Client: The target is nuclear receptor 2C2-associated protein from Daphnia.

Target sequence: MTLIPSKDITAKVSSVLGREVKSYGKQFLFDGCDQTCWNSDEGTPQWVMVQFAKPVPVTKFEIQFQGGFAAKSICLQRTSTDSGVTKLETIKTYYPEDVNSIQSFHIPDTPLLTDNLKFLFPEGTDMFGRMIVYKLNLYQDL

Starting minibinder: NRRIENYKFWIKQTKEELREFIEEYNAIGDKDSEEGKEVKEKIEKLIKLLARLESSLQEEIASQ

Computed backbone of the complex, before any changes:
Amino acid sequence: MTLIPSKDITAKVSSVLGREVKSYGKQFLFDGCDQTCWNSDEGTPQWVMVQFAKPVPVTKFEIQFQGGFAAKSICLQRTSTDSGVTKLETIKTYYPEDVNSIQSFHIPDTPLLTDNLKFLFPEGTDMFGRMIVYKLNLYQDL
Amino acid sequence: NRRIENYKFWIKQTKEELREFIEEYNAIGDKDSEEGKEVKEKIEKLIKLLARLESSLQEEIASQ
């Protein structure tokens, strides 16, 4: 399993606290630093979308929250197009612990060959729906 | 340490939120009403979050 480098990931997030992208933006999800984070704004749902230039054989992800600002669930999704029809597929729903430590989740029926993923957080542990993520590591089968 | 600064920021925000809900609770005439019970639940959640943030901050400081 090999970490997908941040240079190969294009990302979008649902919101950024006070729109302060320099302090809390999406870039901190993939920089390998456990001192910097994406802070969402208030509300539900929150999400992270990733796009790869070419399909990648994804095997697992790791995520590190701040306890008290974690997801209650993670709906891992992707879109695919077959004969001009785009379909949304939920791959799996995960139930992370509300802790500060990094957590690993394996994708079923690996590797999943895809050019996109969405990490949907329908509900968080903060009563205002705020999310804090220090790290989102994506791994591939190479 | 930006994690320490982040914990301190959220401790401050949580204290401000807690103070605001306590003021709201104190202004409610019937504290046993649905309104009073709802605000009390929010206060209890914030007290738990604050304790957790303070614990996380102390753990991070100790790991320096």
């Amino acid at each position: 399993m090999t970490l997908i480098p941040s240079k190969d990931i294009t990302a979008k997030v649902s919101s950024v606290l006070g729109r302060e992208v320099k302090s809390y933006g999406k870039q901190f999800l993939f920089d390998g630093c456990d001192q910097t984070c994406w802070n969402s704004d208030e509300g539900t749902p929150q999400w992270v979308m990733v796009q790869f230039a070419k399909p990648v054989p994804v095997t697992k992800f790791e995520i590190q929250f701040q306890g008290g600002f974690a997801a209650k669930s993670i709906c891992l999704q992707r879109t695919s197009t077959d004969s001009g029809v785009t379909k949304l597929e939920t791959i799996k729903t995960y139930y992370p612990e509300d802790v500060n430590s990094i957590q690993s989740f394996h994708i079923p029926d690996t590797p999943l060959l895809t050019d996109n993923l969405k990490f949907l957080f329908p509900e968080g542990t903060d009563m205002f729906g705020r999310m804090i993520v220090y790290k989102l590591n994506l791994y591939q089968d190479l | 340490n930006r994690r320490i600064e982040n914990y301190k920021f959220w401790i401050k925000q949580t204290k401000e939120e807690l103070r605001e809900f306590i003021e709201e609770y104190n202004a409610i005439g019937d504290k046993d009403s649905e309104e009073g019970k709802e605000v009390k639940e929010k206060i209890e959640k914030l007290i738990k979050l604050l304790a957790r943030l303070e614990s996380s901050l102390q753990e991070e400081i100790a790991s320096q």

Consultant: Every structure and outcome here is a prediction, not an experimental measurement.

Client: Binder Asn1 grazes target Gln35, while binder Arg3 hydrogen-bonds to target Asp34's backbone and meets Gln35 and Tyr134. Is it true that Asn1Gln+Arg3Glu would leave binding unaffected?

Consultant: No, predicted binding drops sharply, with no reliable placement of the binder. Glutamate may repel target Asp34, though the mutations aren't tested separately.

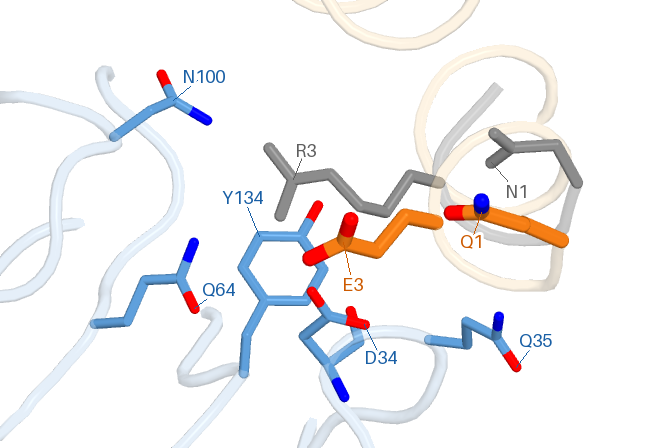
Arg3Glu+Asn1Gln near target Asp34, Gln35 and Tyr134, with old side chains gray, new ones orange and target residues blue. In every panel, a dashed line is a polar contact in that particular model; the text goes by what most predictions agree on, which may be fewer bonds.

Client: Arg3Asp+Leu46Ala changes that arginine and a second-helix leucine resting against target Met127. Should we consider it a downgrade from the parent sequence, our best so far?

Consultant: Yes, a large predicted downgrade, without a convincing complex. An acid near target Asp34 is again suspect, and alanine may also leave a gap.

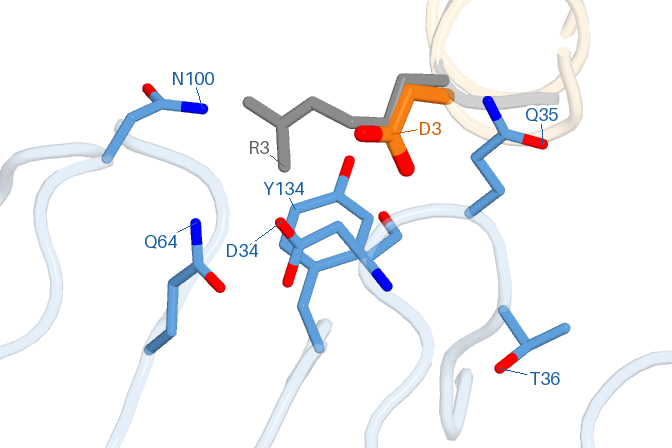
Arg3Asp near target Asp34, Gln35 and Tyr134.

Client: Trp10, on the binder's first helix, nestles among target Leu17, Phe69, Arg130 and Ile132. Trp10His: good idea or bad?

Consultant: Bad idea; predicted binding drops. Histidine keeps target Phe69 and Ile132 and hydrogen-bonds to Asn39, but loses Leu17 and Arg130. The smaller, more polar ring probably underfills this largely hydrophobic site.

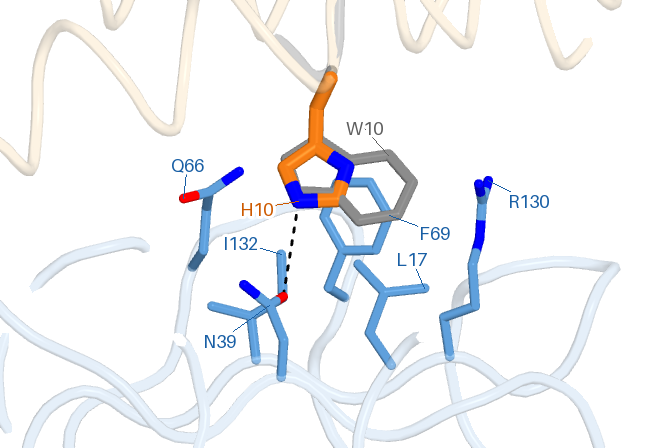
Trp10His among target Leu17, Asn39, Phe69, Arg130 and Ile132.

Client: Binder Arg2 touches target Gln35, Leu46 meets target Met127, and Arg52 lies against target Gly67 while salt-bridging Asp98 and hydrogen-bonding to its backbone. Is Arg2Gln+Leu46Val+Arg52Met deleterious?

Consultant: Yes, severely so in the prediction, which leaves the binder's position uncertain. Methionine cannot make those polar links to target Asp98, but all three mutations could contribute.

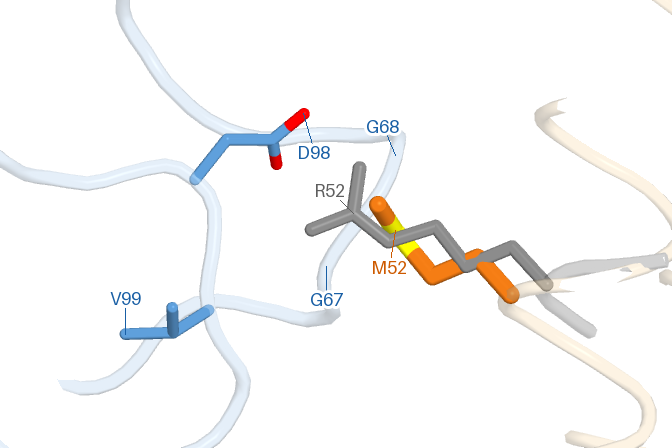
Arg52Met near target Gly67 and Asp98.

Client: Would you expect Arg3Tyr+Trp10Phe to help? It replaces the arginine beside target Asp34 and the tryptophan spanning target Leu17 and Phe69.

Consultant: No, it should greatly hinder engagement, and no dependable arrangement emerges. Losing the positive charge and shrinking the ring may both matter.

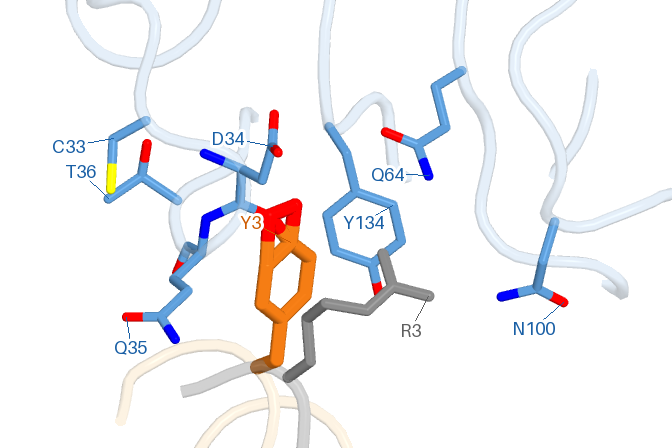
Arg3Tyr near target Asp34, Gln35 and Tyr134.

Client: Binder Phe21 leans on target Met127 and Phe128. Say whether Phe21Ser hurts or helps.

Consultant: It hurts predicted binding badly, leaving no trustworthy complex. Small, polar serine presumably cannot cover that hydrophobic patch.

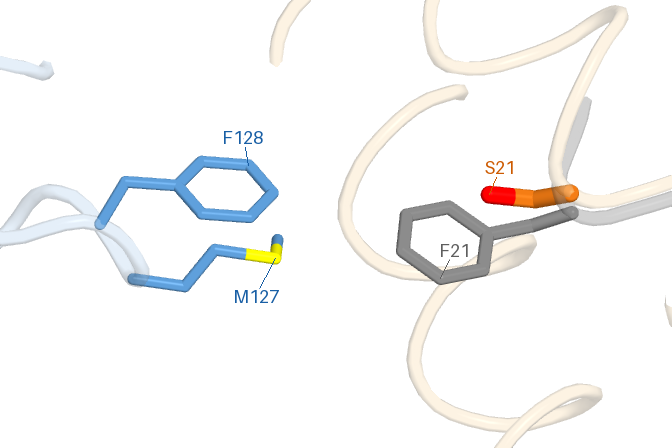
Phe21Ser beside target Met127 and Phe128.

Client: Binder Tyr7 contacts target Gln66 and Asn100, Glu17 meets target Phe128 and salt-bridges Arg130, and Arg52 pairs with target Asp98. Would Tyr7Lys+Glu17Met+Arg52Leu leave binding unaffected?

Consultant: No, computed binding falls steeply. The new side chains touch target Tyr134, Phe128 and Gly67, respectively. Both salt bridges disappear, a plausible cause, although contacts also shift elsewhere.

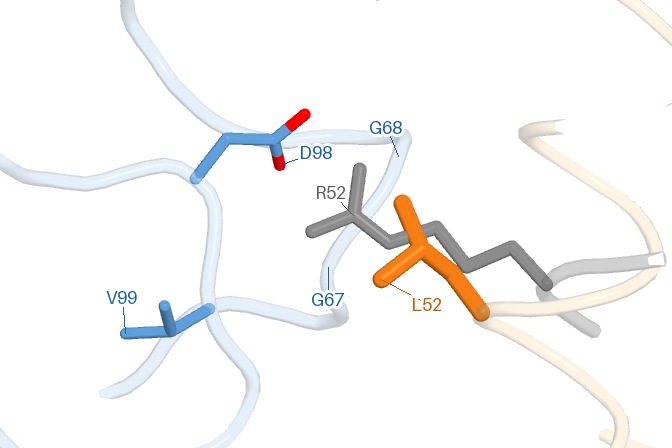
Arg52Leu near target Gly67 and Asp98.

Client: Binder Tyr7 rests on target Gln66 and hydrogen-bonds to Asn100. Is the Tyr7Met mutant a downgrade?

Consultant: No, essentially a lateral move in the prediction, so the parent sequence stays. Methionine only skims target Gln66, while binder Leu53 gains contact with target Phe69. The tyrosine's hydrogen bond seems dispensable.

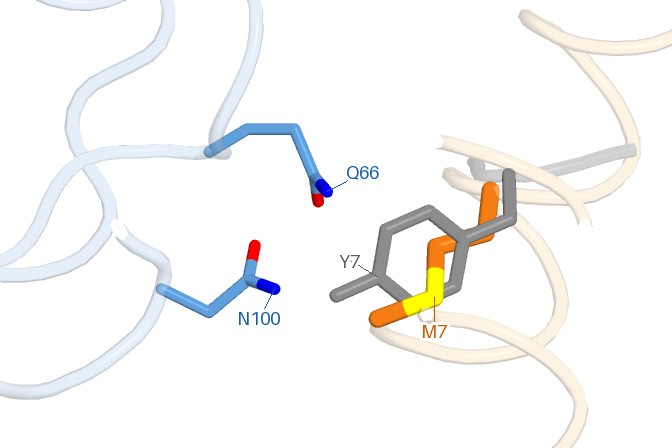
Tyr7Met beside target Gln66 and Asn100.

Client: Ser56, on the binder's second helix, also hydrogen-bonds to target Asn100. Ser56Asp: good idea or bad?

Consultant: Good idea; predicted affinity rises, and Asp56 joins the parent sequence. The bonding partner is unchanged, so contacts alone don't explain the gain. A carboxylate may accept the amide's hydrogen bond more strongly.

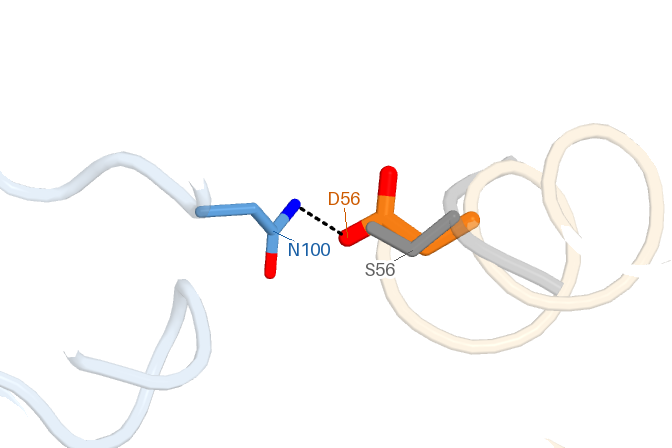
Ser56Asp beside target Asn100.

Client: Is Arg52Leu alone deleterious? It removes the arginine that reaches target Gly67 and Asp98.

Consultant: Yes, it is predicted to be highly deleterious, with no credible bound position. This isolates the arginine's importance, probably because leucine offers target Asp98 neither charge nor side-chain hydrogen bonds.

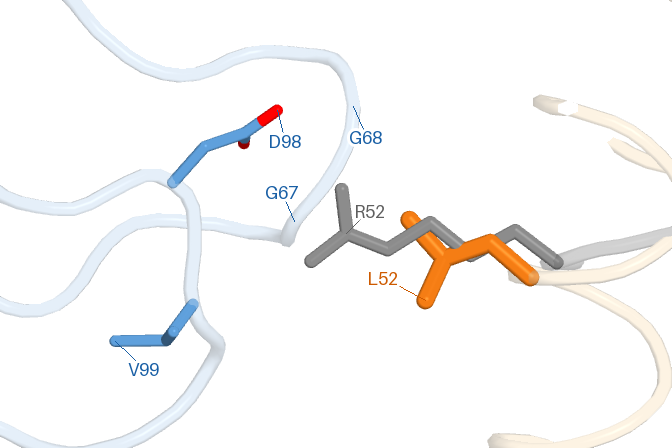
Arg52Leu near target Gly67, Gly68 and Asp98.

Client: Binder Gln13 has no consistent target contact, and Lys45 lies against target Met127. Would you expect Gln13Arg+Lys45His to help?

Consultant: Yes, it should help, and both enter the parent sequence. His45 fits against target Asp126, Met127 and Phe128, hydrogen-bonding to Asp126 and the Met127 backbone. Binder Lys42 and Leu46 now meet target Phe128. This fit may outweigh placing Arg13 near the similarly charged target Arg130, but neither mutation is isolated.

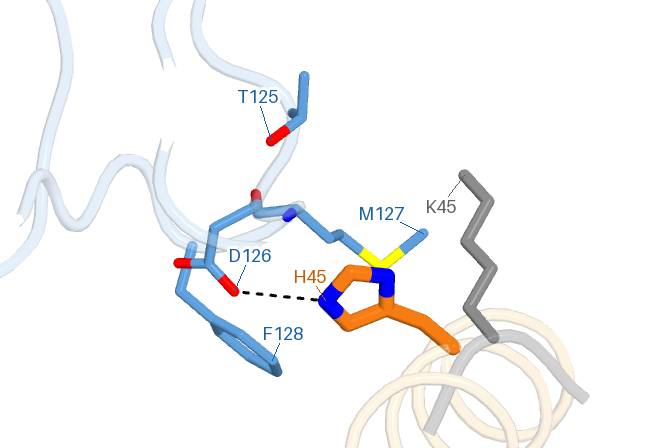
Lys45His beside target Asp126, Met127 and Phe128.

Client: Binder Asn6 hydrogen-bonds to target Gln66 and Tyr134, Glu41 brushes target Met127, and Arg52 holds target Asp98. Say whether Asn6Asp+Glu41Ala+Arg52Gln hurts or helps.

Consultant: It hurts greatly in the prediction, and the docking becomes uncertain. Losing Arg52's charge could suffice, although Asp6 may add to the cost.

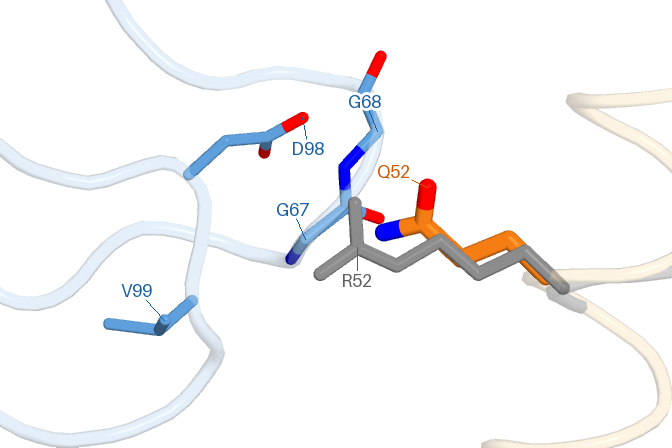
Arg52Gln, overlaid on the earlier design's pose, near target Gly67 and Asp98.

Client: Glu41Asp+His45Phe+Arg52Lys alters a faint contact with target Met127 and hydrogen bonds to target Asp126, Met127 and Asp98. Is it true that binding would be unaffected?

Consultant: No, modelled binding drops. Asp41 stays peripheral, Phe45 keeps the histidine's packing without its hydrogen bonds, and Lys52 touches target Gly67 and Gly68 but misses Asp98. Those lost polar links probably matter, despite the conserved ring and charge.

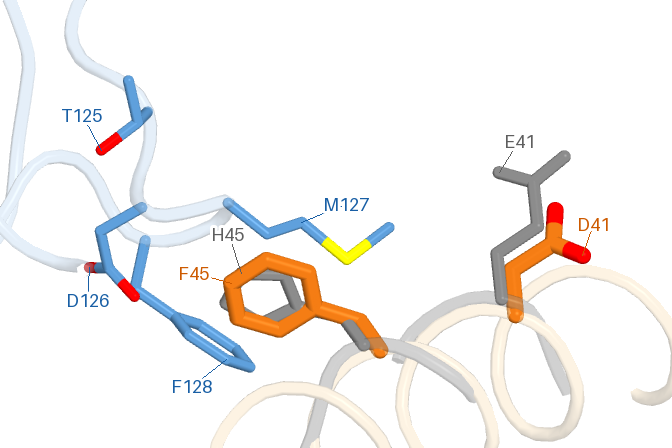
His45Phe+Glu41Asp near target Asp126, Met127 and Phe128.

Client: Binder Arg2 touches target Gln35 and Thr36, Arg13 sits near target Arg130, and Asp56 bonds to target Asn100. Is Arg2Glu+Arg13His+Asp56Trp a downgrade?

Consultant: Yes, a predicted downgrade. Glu2 retains only target Gln35, His13 hardly reaches target Arg130, and Trp56 lies on target Gly67 and Asn100 without the hydrogen bond. Its bulk may displace binder Arg52, which loses target Gly67, though the blame could be shared.

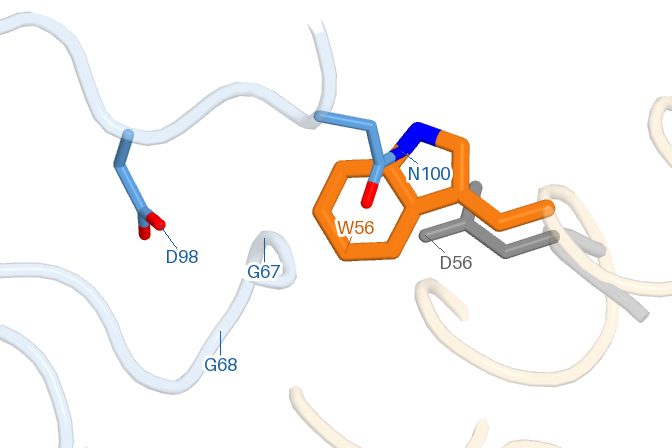
Asp56Trp near target Gly67 and Asn100.

Client: Binder Asn1 skims target Gln35, Phe9 covers target Leu17, and Leu49 sits against target Gly68 and Phe69. Asn1Gln+Phe9Met+Leu49Trp: good idea or bad?

Consultant: Bad idea; predicted binding drops sharply. Gln1 remains marginal, Met9 adds target Tyr24, and Trp49 adds target Thr125, Asp126 and a hydrogen bond to Gly68's backbone. These gains don't explain the result. Tryptophan may wedge the binder out of position, since first-helix hydrogen bonds change partners.

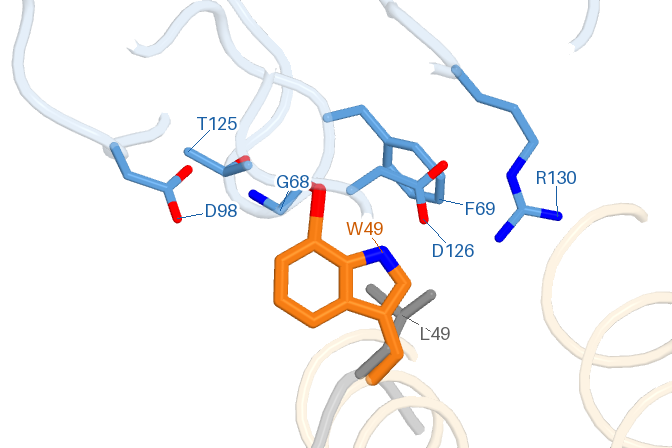
Leu49Trp among target Gly68, Phe69, Thr125 and Asp126.

Client: Binder Glu41 only brushes target Met127. Is Glu41Ala alone deleterious?

Consultant: No, it is predicted to be neutral and isn't kept. Alanine's contact is just as faint, suggesting this position contributes little.

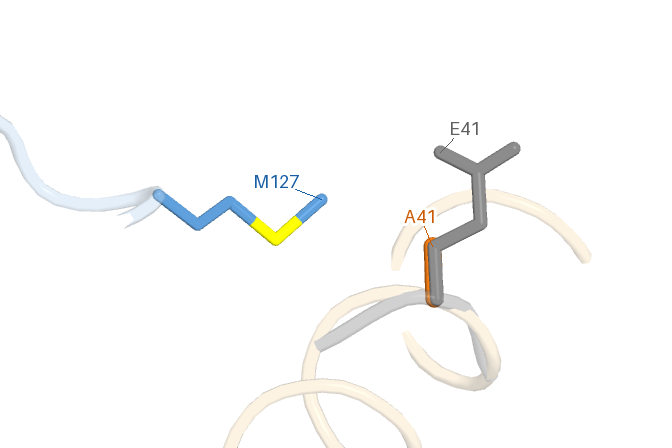
Glu41Ala near target Met127.

Client: Binder Glu17 salt-bridges target Arg130 but also lies near target Glu42. Would you expect Glu17Gln to help?

Consultant: No, modelled engagement seems unaffected, so Glu17 stays. Glutamine hydrogen-bonds to target Arg130, and relief from repulsion may offset the lost salt bridge.

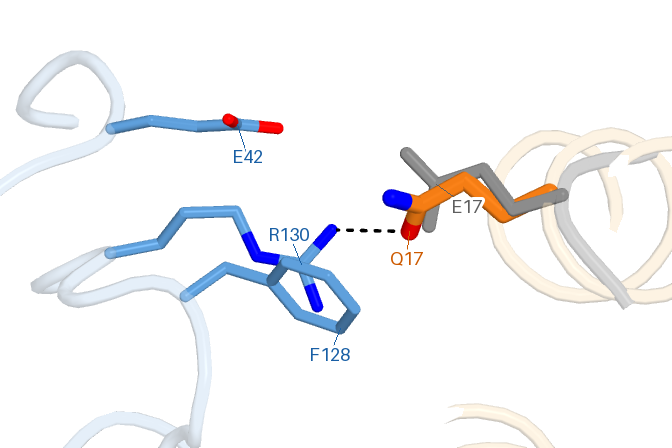
Glu17Gln near target Glu42 and Arg130.

Client: Binder Arg3 contacts target Asp34, Gln35 and Tyr134, Asn6 bonds to target Gln66 and Tyr134, and Ile11 has no lasting target contact. Say whether Arg3Lys+Asn6Met+Ile11Val hurts or helps.

Consultant: It helps predicted binding, and this mutant becomes the parent sequence. Lys3 keeps target Gln35 and Tyr134, Met6 settles against target Cys37 and Tyr134, and Val11 stays off the interface. Binder Arg2 gains target Phe28, and Arg13 salt-bridges target Glu42. Added hydrophobic packing with the charge preserved may explain it, but no single mutation can take credit.

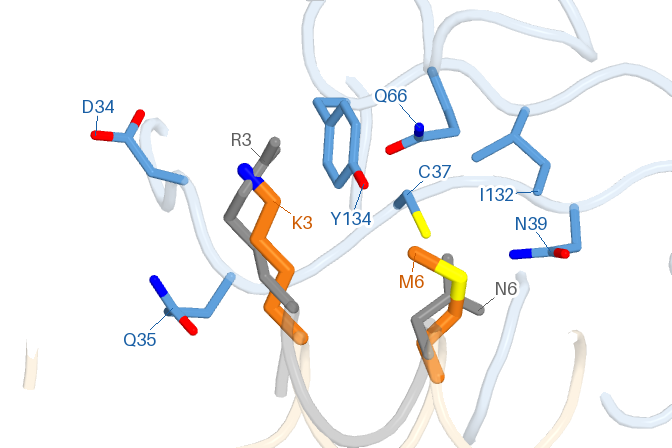
Arg3Lys+Asn6Met near target Gln35, Cys37 and Tyr134.

Client: Binder Met6 meets target Cys37 and Tyr134, Phe9 covers target Leu17, and binder Glu34 is off the interface. Would Met6Phe+Phe9Gly+Glu34Lys leave binding unaffected?

Consultant: No, predicted binding drops. Phe6 contacts target Tyr24, Cys37 and Ile132, while Gly9 and Lys34 find no stable target partner. Binder Asn1 and Arg2 also lose contacts. Glycine may cost binding by uncovering target Leu17 and loosening the helix, though its effect isn't isolated.

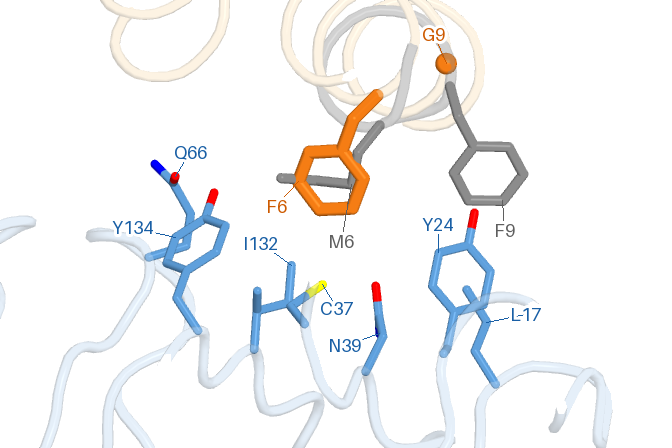
Met6Phe+Phe9Gly near target Leu17, Tyr24, Cys37 and Ile132.

Client: Which design comes out best overall?

Consultant: The one carrying Arg3Lys+Asn6Met+Ile11Val+Gln13Arg+Lys45His+Ser56Asp. It is predicted to be far better than the start, with a confidently modelled interface.

Final sequence: NRKIEMYKFWVKRTKEELREFIEEYNAIGDKDSEEGKEVKEKIEHLIKLLARLESDLQEEIASQ

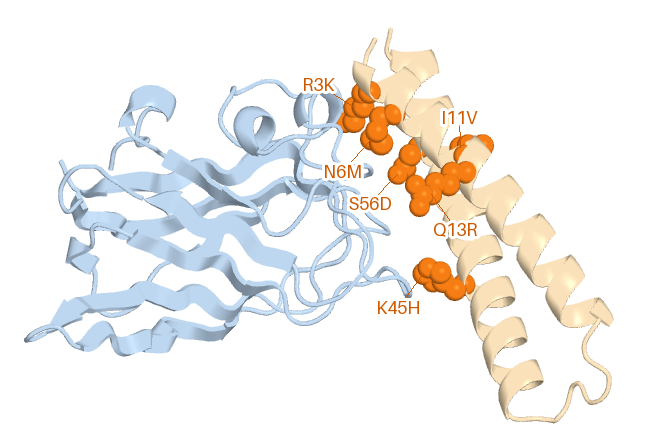
The final complex, with the target pale blue, the binder pale orange and side chains that differ from the start as orange spheres.

Client: What does this target want from a binder?

Consultant: On the binder's first helix, the predictions favor large hydrophobic side chains: Trp10 against target Leu17, Phe69 and Ile132, and Phe21 against target Phe128. Combined mutants also suggest a positive residue at position 3, methionine at 6, phenylalanine at 9 and arginine at 13.

On the second helix, they favor Arg52 for target Asp98 and Asp56 for target Asn100. Less directly, they support His45, which both packs and hydrogen-bonds at target Asp126 and Met127, and a moderately sized Leu49 against target Gly68 and Phe69.

Binder positions 7, 17 and 41 tolerate methionine, glutamine and alanine, respectively. The predictions argue against replacing Arg52 or shrinking Trp10 or Phe21, and more tentatively against acids at 3, glycine at 9 and tryptophan at 49 or 56, even where that bulk adds contacts.